# Nanobody variants against an Acinetobacter baumannii DUF2280 protein

The starting design was a 125-residue nanobody (VHH), modelled against a largely helical site on the DUF2280 domain-containing protein of Acinetobacter baumannii.

Target sequence: MARLNKRVKLYIVRSLATYETPSETARGVQEEFGITVTKQQCEAYDPTKKTGQDLSEEFKTEFYRVRKEMNDNLRANPIANIAYRLKRL

Starting nanobody: QVQLQESGGGLVQPGGSLRLSCAASGFLFRLTRNGWFRQAPGKEREFVAASSTYAGRTNYADSVKGRFTISTDNAKNTVYLQMNSLNSGDTAVYYCAARERGRSRNPLSDDFDYWGQGTQVTVSS

Backbone model:
Amino acid sequence: MARLNKRVKLYIVRSLATYETPSETARGVQEEFGITVTKQQCEAYDPTKKTGQDLSEEFKTEFYRVRKEMNDNLRANPIANIAYRLKRL
Amino acid sequence: QVQLQESGGGLVQPGGSLRLSCAASGFLFRLTRNGWFRQAPGKEREFVAASSTYAGRTNYADSVKGRFTISTDNAKNTVYLQMNSLNSGDTAVYYCAARERGRSRNPLSDDFDYWGQGTQVTVSS
């Protein structure tokens, strides 16, 4: 099993922080990097879920920073971004 | 929403150099690629260069390879196109473009989601 480098991990963290699903994120990793990952591997990078509880502090910090900016963007554009707000459960 | 604005176009003599800038604004965290295209009068828009945000890849059209360099300054949210050894065939309007991941895609659509309004580059003897 090849280890994911930091650029791939950062891509995954930011994708999930902007409310992409793990499946959408996995497809994006294949498209961007030519690397196959599972949705389960991607789920480990979402610190709001049980599977992501052990994510490093560096990536947790980045996740919540991006999530906050995403939420601020959605708040500023509520009609255009309603679908993303519904994904937040 | 992403907005792109090119600058740095102008008149230059053959063999000269020019650097184009593309300033990006808006919500940029979902961008995955930046690119440059150009269109000469009476011709179709053609690809010039692209850079991947994450994968570290750059791509160039054969006609500019070795003469043009795409680069980025993430602190300024700016993409550059350094153009060296310019010739009359490089005369065109140059467009900055960006791709956003996670948008719904038409399978037949191009790779880029956002476009600037263009900057004129004219190479004259």
């Amino acid at each position: 099993m090849a280890r994911l480098n930091k650029r791939v991990k950062l891509y995954i963290v930011r994708s999930l922080a902007t409310y992409e699903t793990p499946s959408e994120t996995a497809r994006g990793v294949q498209e961007e990097f030519g690397i196959t990952v599972t949705k389960q591997q991607c789920e480990a990078y979402d610190p709001t879920k049980k599977t992501g509880q052990d994510l490093s502090e560096e990536f947790k910090t980045e996740f919540y920073r991006v999530r906050k900016e995403m939420n601020d963007n959605l708040r500023a554009n509520p009609i255009a971004n309603i679908a993303y707000r519904l994904k937040r459960l | 929403q992403v907005q792109l604005q090119e600058s740095g176009g102008g008149l230059v003599q053959p063999g000269g150099s020019l650097r184009l800038s593309c300033a990006a604004s808006g919500f940029l965290f979902r961008l995955t690629r930046n690119g440059w295209f150009r269109q000469a009068p009476g011709k179709e828009r053609e690809f010039v260069a692209a850079s991947s945000t994450y994968a570290g890849r750059t791509n160039y059209a054969d006609s500019v390879k070795g003469r043009f360099t795409i680069s980025t300054d993430n602190a300024k949210n700016t993409v550059y196109l350094q153009m060296n050894s310019l010739n009359s065939g490089d005369t065109a309007v140059y467009y900055c473009a960006a791709r956003e991941r996670g948008r719904s895609r038409n399978p037949l659509s191009d790779d880029f989601d956002y476009w600037g309004q263009g900057t004129q580059v004219t190479v004259s003897s």

Every structure here is a model, and every verdict on binding is a prediction drawn from such models, not a measurement. Numbering is sequential along each chain, with no antibody scheme.

In CDR1, Phe27 and Phe29 lay against the target helix bearing Glu69, while Arg30 reached target Thr18 and Glu20. CDR2 set Tyr54 among target Arg7, Leu10, Tyr11, Arg14 and Phe33, and hydrogen-bonded to target Glu32 through Ser52 and Arg57. From CDR3, Arg101 met target Tyr11, Ser15 and Glu20.

Each variant was built on the incumbent, the best design so far, and its mutations were kept only if it ranked higher.

## 1. Thr32Ser

Thr32Ser, in CDR1, was predicted to impair binding. The threonine had only grazed target Tyr11 and Glu32, yet the serine variant could not be placed reliably. Such light contacts do not explain the result, though the lost methyl may have supported the loop.

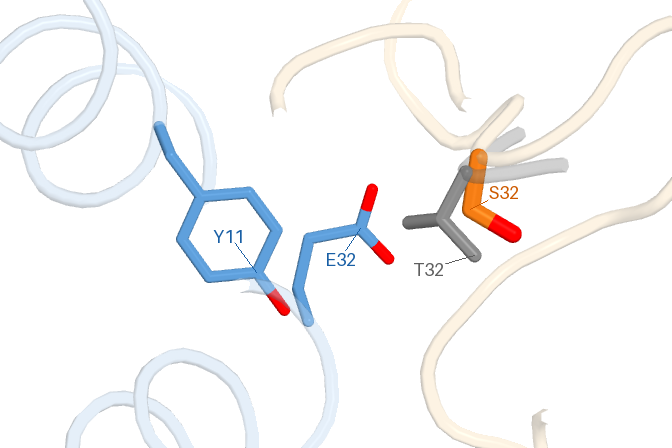
Thr32Ser beside target Tyr11 and Glu32, with the old side chain gray, the new one orange and target residues blue. Each close-up shows one of several predicted models, with close polar atoms joined by dashes; the text counts only contacts that most of the models share.

## 2. Arg101Leu

With Arg101Leu in CDR3, the design ranked lower. Arginine had rested against target Tyr11 and Ser15, hydrogen-bonded to Ser15 and formed a salt bridge with Glu20. Leucine's side chain can make neither polar interaction, which may be why no convincing complex emerged.

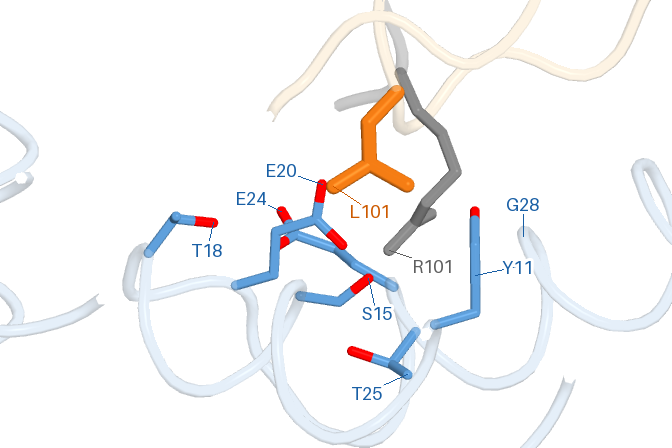
Arg101Leu laid onto the earlier pose, with target Tyr11, Ser15 and Glu20.

## 3. Tyr54Glu + Arg57Met

The CDR2 pair Tyr54Glu + Arg57Met reduced predicted binding, and the pose became uncertain. Glutamate removed the ring that had nestled against target Leu10, Tyr11 and Phe33. Methionine removed the arginine that had bonded to the backbone of target Glu32. Either loss could have been responsible.

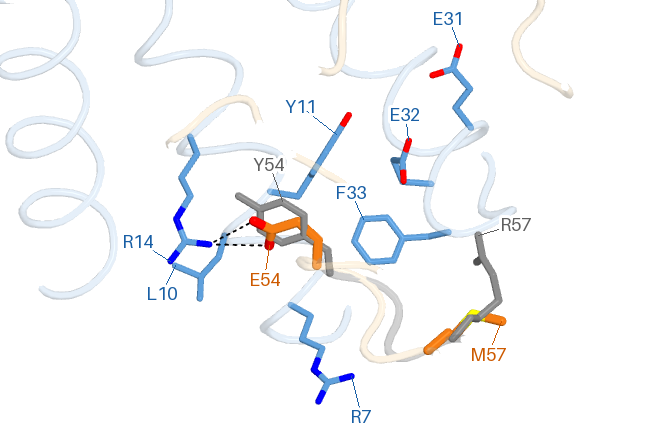
Tyr54Glu + Arg57Met, with target Leu10, Tyr11, Arg14, Glu32 and Phe33.

## 4. Thr53Ile

Thr53Ile, in CDR2, was predicted to improve binding and became the incumbent. Threonine had made no lasting contact, and isoleucine only brushed target Arg7. However, the neighbouring Tyr54 now leaned on target Arg14, and the nanobody's Gln1 hydrogen-bonded to target Asn77. The more hydrophobic side chain may have acted indirectly, by settling the loop.

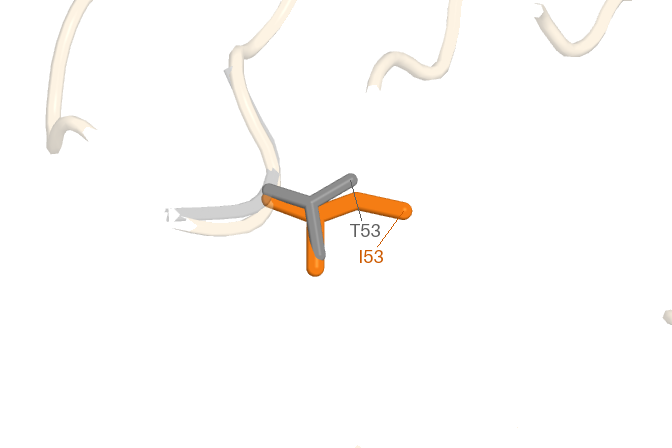
Thr53Ile, with no target residue close enough to be drawn.

## 5. Arg101Phe

The modelled interface deteriorated sharply with Arg101Phe. In the incumbent, this CDR3 arginine lay along target Tyr11 and Ser15 and hydrogen-bonded to the Tyr11 backbone. Phenylalanine yielded no dependable pose, suggesting that a rigid, nonpolar ring could not replace a flexible hydrogen-bond donor.

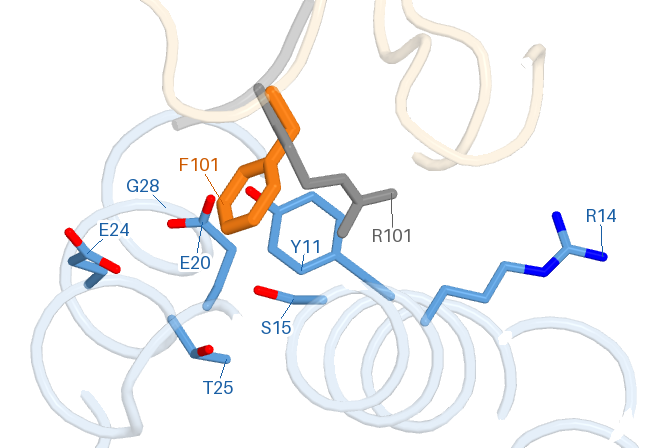
Arg101Phe laid onto the earlier pose, with target Tyr11, Arg14, Ser15 and Glu20.

## 6. Ser104Arg

Ser104Arg, in CDR3, ranked higher and joined Ile53 in the incumbent. Serine had just skimmed target Arg27. The new arginine put a positive charge near that positive residue, normally unfavourable, and the bond from nanobody Gln1 to target Asn77 disappeared. The contacts do not account for the gain.

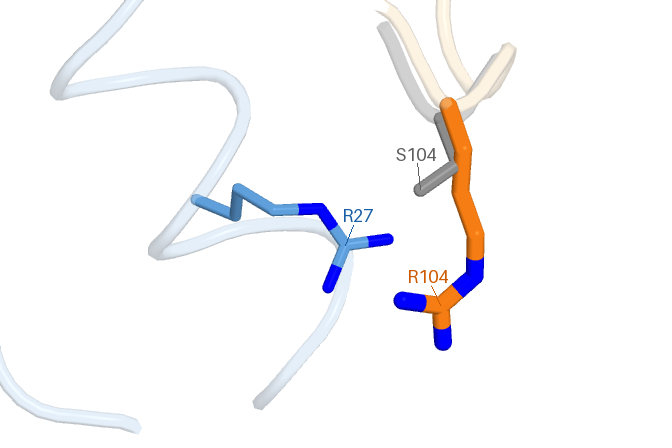
Ser104Arg beside target Arg27.

## 7. Tyr54Phe + Ala55Ser

Tyr54Phe + Ala55Ser made the nanobody much less likely to bind, by the model, and left its placement unresolved. The first mutation kept the CDR2 ring but removed the hydroxyl available to target Arg14. The second put a polar group where alanine had touched target Phe33. This variant could not separate the two effects.

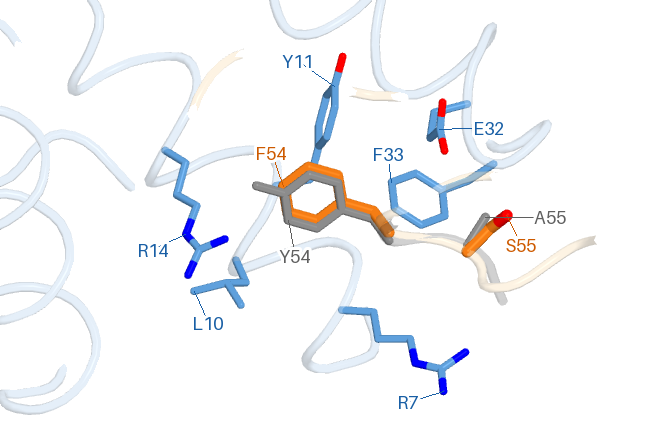
Tyr54Phe + Ala55Ser, with target Tyr11, Arg14 and Phe33.

## 8. Tyr54Phe

Tyr54Phe alone also greatly reduced predicted binding, again without a reliable pose, so the serine was not needed for that loss. Phenylalanine could in principle still cover target Leu10, Tyr11 and Phe33. The missing hydroxyl therefore pointed to the hydrogen bond with target Arg14 as important.

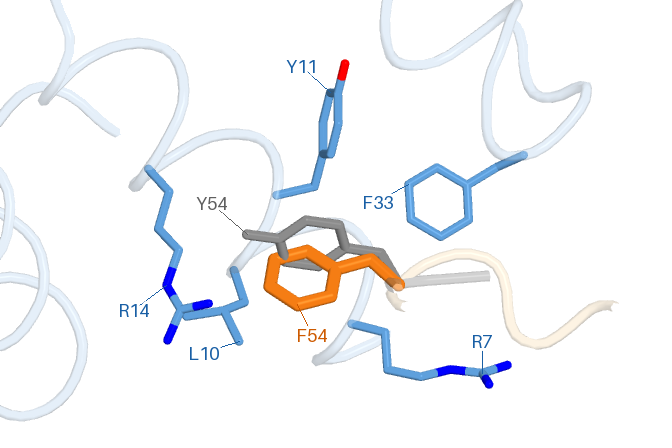
Tyr54Phe laid onto the earlier pose, with target Leu10, Tyr11, Arg14 and Phe33.

## 9. Phe29Leu

Phe29Leu, in CDR1, ranked far lower. The ring had lain across target Arg65, Val66 and Glu69, and with leucine the model found no trustworthy arrangement. Keeping the position hydrophobic was evidently not enough, although the contacts did not reveal why.

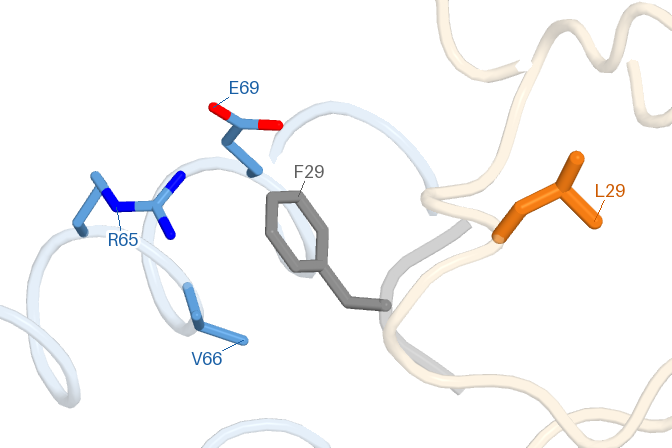
Phe29Leu laid onto the earlier pose, with target Arg65, Val66 and Glu69.

## 10. Arg105Ala

Predicted binding was reduced by Arg105Ala. Neither residue at this CDR3 position engaged the target consistently. Nanobody Arg104 no longer sat near target Arg27, which hinted at a change in the loop, but no lost attraction explained the decline.

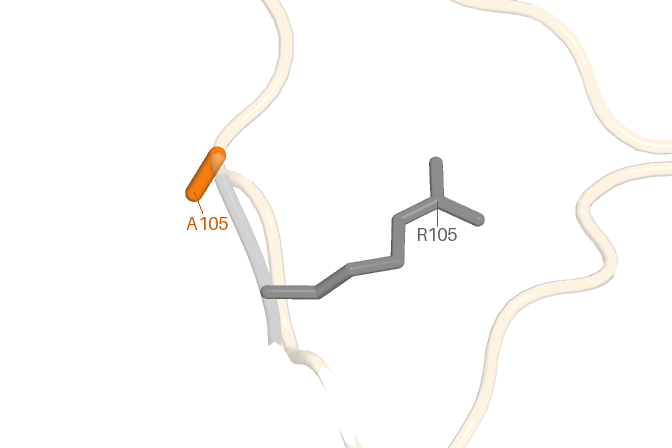
Arg105Ala, with the old binder laid onto the new pose and no target residue close enough to be drawn.

## 11. Glu100Ala

Glu100Ala, in CDR3, was predicted to impair binding severely. Glutamate had made only glancing contact with target Tyr84, and alanine made nothing persistent. The nanobody also moved, with its Phe27 leaving target Thr18 and its Arg104 leaving target Arg27. Glu100 may thus have helped to hold the loops in position.

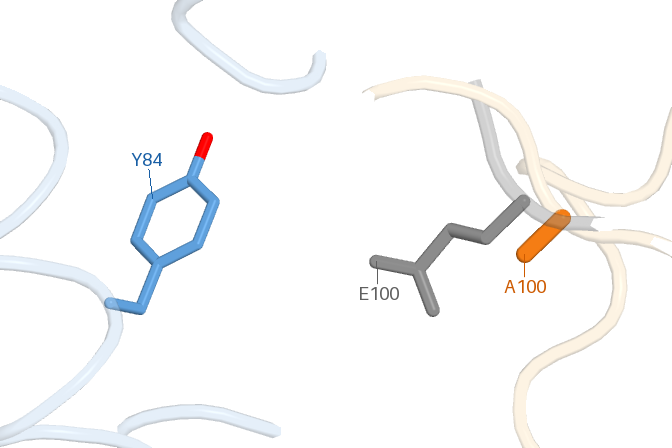
Glu100Ala beside target Tyr84.

## 12. Gly102Ser

With Gly102Ser in CDR3, the modelled interface deteriorated. Glycine had scarcely reached target Glu20, whereas serine pressed against it and formed a hydrogen bond. Meanwhile, nanobody Arg30 lost its close packing with Glu20. The new bond may have come at the expense of an existing contact, or of glycine's backbone freedom.

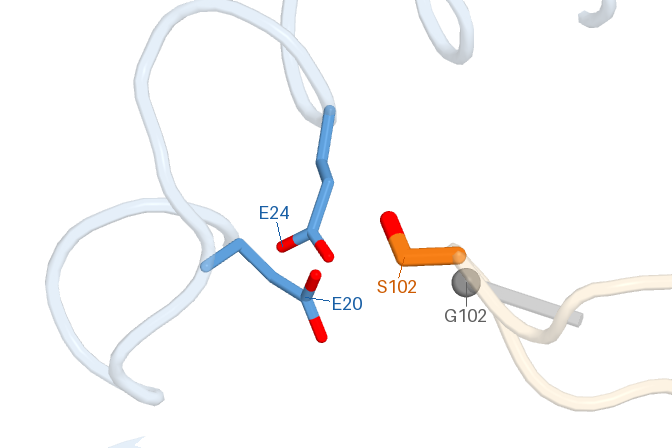
Gly102Ser, with target Glu20 and Glu24.

## 13. Phe29Ser + Arg105Ala

Phe29Ser + Arg105Ala ranked far below the incumbent and could not be positioned with confidence. Serine removed the CDR1 ring from target Arg65, Val66 and Glu69. The CDR3 alanine had already been unfavourable alone, so the drop could not be assigned to serine by itself.

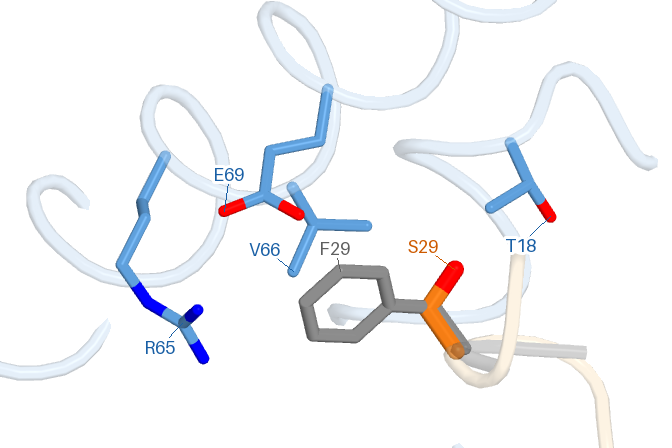
Phe29Ser laid onto the earlier pose, with target Arg65, Val66 and Glu69.

## 14. Arg30Gly

Predicted binding fell steeply with Arg30Gly. This CDR1 arginine had formed a salt bridge with target Glu20 and hydrogen bonds to Thr18 and Tyr84, fitting closely against all three. Glycine retained none of this, and nanobody Arg104 drew away from target Arg27. The long, charged side chain appeared to be an anchor.

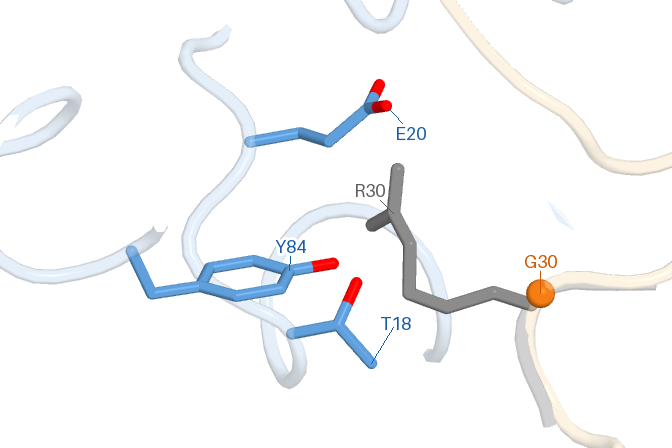
Arg30Gly, with target Thr18, Glu20 and Tyr84.

## 15. Phe29Gly

Phe29Gly left predicted binding essentially unchanged, and the incumbent stayed. Glycine gave up the CDR1 contacts with target Arg65, Val66 and Glu69, and nanobody Arg30 no longer fitted against target Glu20. The ring therefore seemed dispensable, and its absence alone could not explain the leucine result.

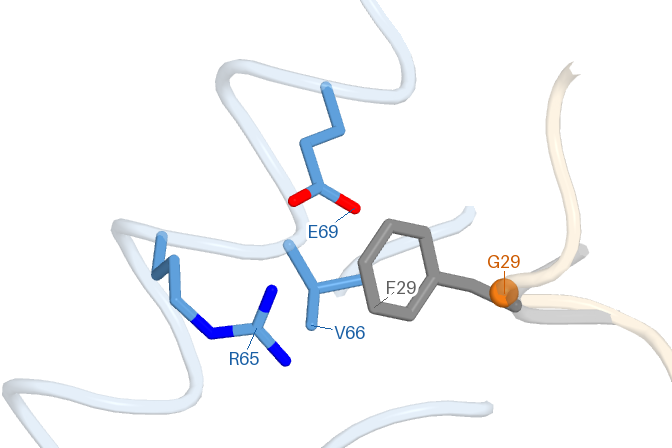
Phe29Gly, with target Arg65, Val66 and Glu69.

## 16. Tyr54Pro

The nanobody was far less likely to bind with Tyr54Pro, by the model, and no credible pose remained. Proline could offer neither the aromatic surface for target Leu10, Tyr11 and Phe33 nor the hydroxyl for Arg14. It may also have distorted the CDR2 backbone.

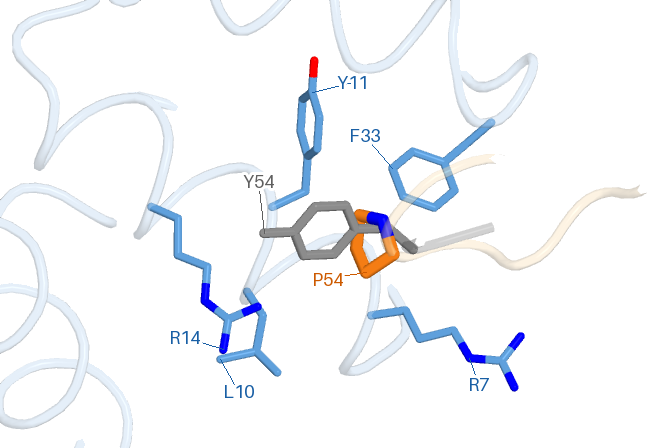
Tyr54Pro, with target Leu10, Tyr11, Arg14 and Phe33.

## 17. Arg101His

Arg101His ranked much lower, with the complex poorly defined. The CDR3 arginine had contacted target Tyr11 and hydrogen-bonded to Ser15. Histidine can form hydrogen bonds too, but it is shorter and mostly neutral, so polarity without reach or charge seemed insufficient.

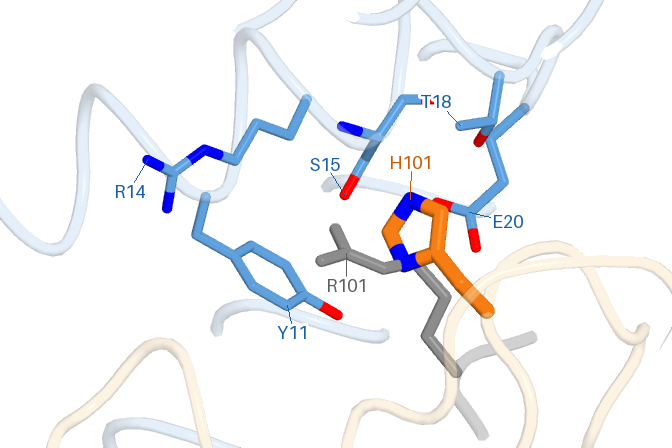
Arg101His, with target Tyr11, Ser15 and Glu20.

## 18. Arg101Lys

Arg101Lys was predicted to impair binding. Lysine preserved the Tyr11 contact and Ser15 hydrogen bond on the target but fitted less closely against Ser15. In CDR1, Arg30 lost its packing with target Glu20 and its bond to target Tyr84, while Arg33 lost a salt bridge to target Glu32. A long cation apparently sustained a pose, but arginine's broader guanidinium group suited it better.

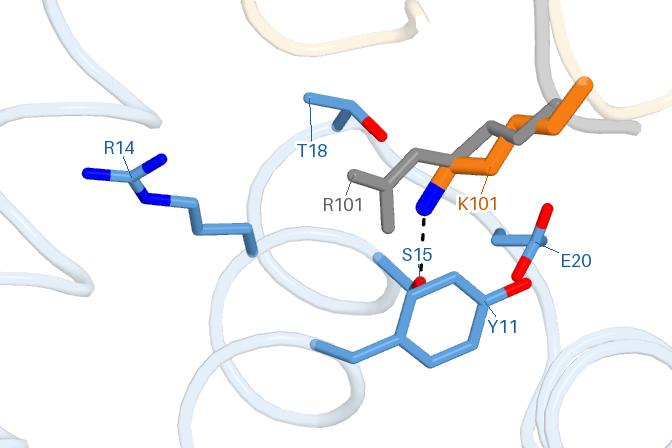
Arg101Lys, with target Tyr11, Ser15 and Glu20.

## 19. Phe29Ser + Asp111Asn

Phe29Ser + Asp111Asn improved predicted binding and became the incumbent. In CDR1, serine traded the ring's packing for a hydrogen bond to target Glu69. Position 111 in CDR3 had no regular target contact before or after, although asparagine removed a negative charge. Nanobody Arg101 gained contact with target Arg14, while Phe27, Arg30 and Arg104 eased away from target Thr18, Glu20 and Arg27, respectively. Neither mutation was tested alone, so the gain belonged to the pair.

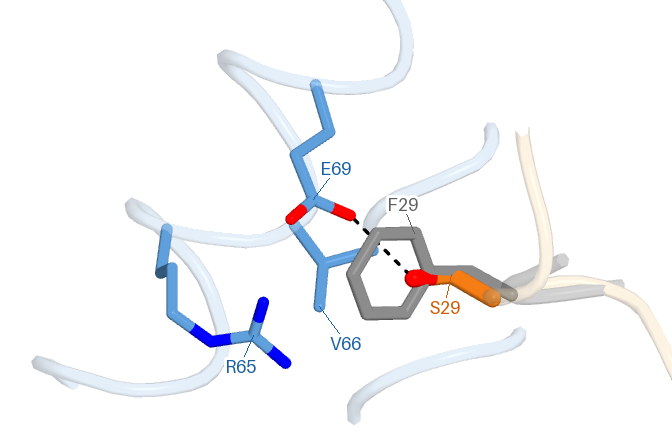
Phe29Ser, with target Arg65, Val66 and Glu69.

## The resulting design

The best design carried Phe29Ser + Thr53Ile + Ser104Arg + Asp111Asn. It ranked far above the start, with a moderately confident predicted interface.

Final nanobody: QVQLQESGGGLVQPGGSLRLSCAASGFLSRLTRNGWFRQAPGKEREFVAASSIYAGRTNYADSVKGRFTISTDNAKNTVYLQMNSLNSGDTAVYYCAARERGRRRNPLSDNFDYWGQGTQVTVSS

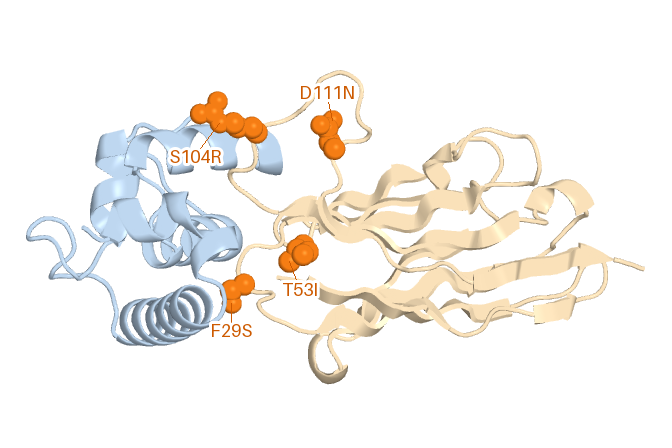
The whole final complex, with the target pale blue, the binder pale orange and side chains that differ from the start as orange spheres.

## What the predictions favor

The predictions favored three nanobody anchors. Position 54 needed tyrosine, with its ring against target Leu10, Tyr11 and Phe33 and its hydroxyl available to Arg14. Position 101 preferred arginine, stretched along target Tyr11, Arg14, Ser15 and Glu20. Arg30 supplied a salt bridge to target Glu20 and a hydrogen bond to Tyr84.

Around them, nanobody Arg33, Arg57 and Arg99 met target Glu31 and Glu32, Ala55 touched target Phe33, and Phe27 covered target Glu69, Met70 and Asn73. None of these was mutated alone. Nanobody position 29 tolerated glycine, and serine alongside Asn111, but not leucine. Ile53 and Arg104 each helped despite showing little favourable contact of their own.

The models argued against replacing the anchors, even with close relatives, against adding a side chain at nanobody Gly102, and against trimming its Thr32, Glu100 or Arg105 merely because they hardly met the target.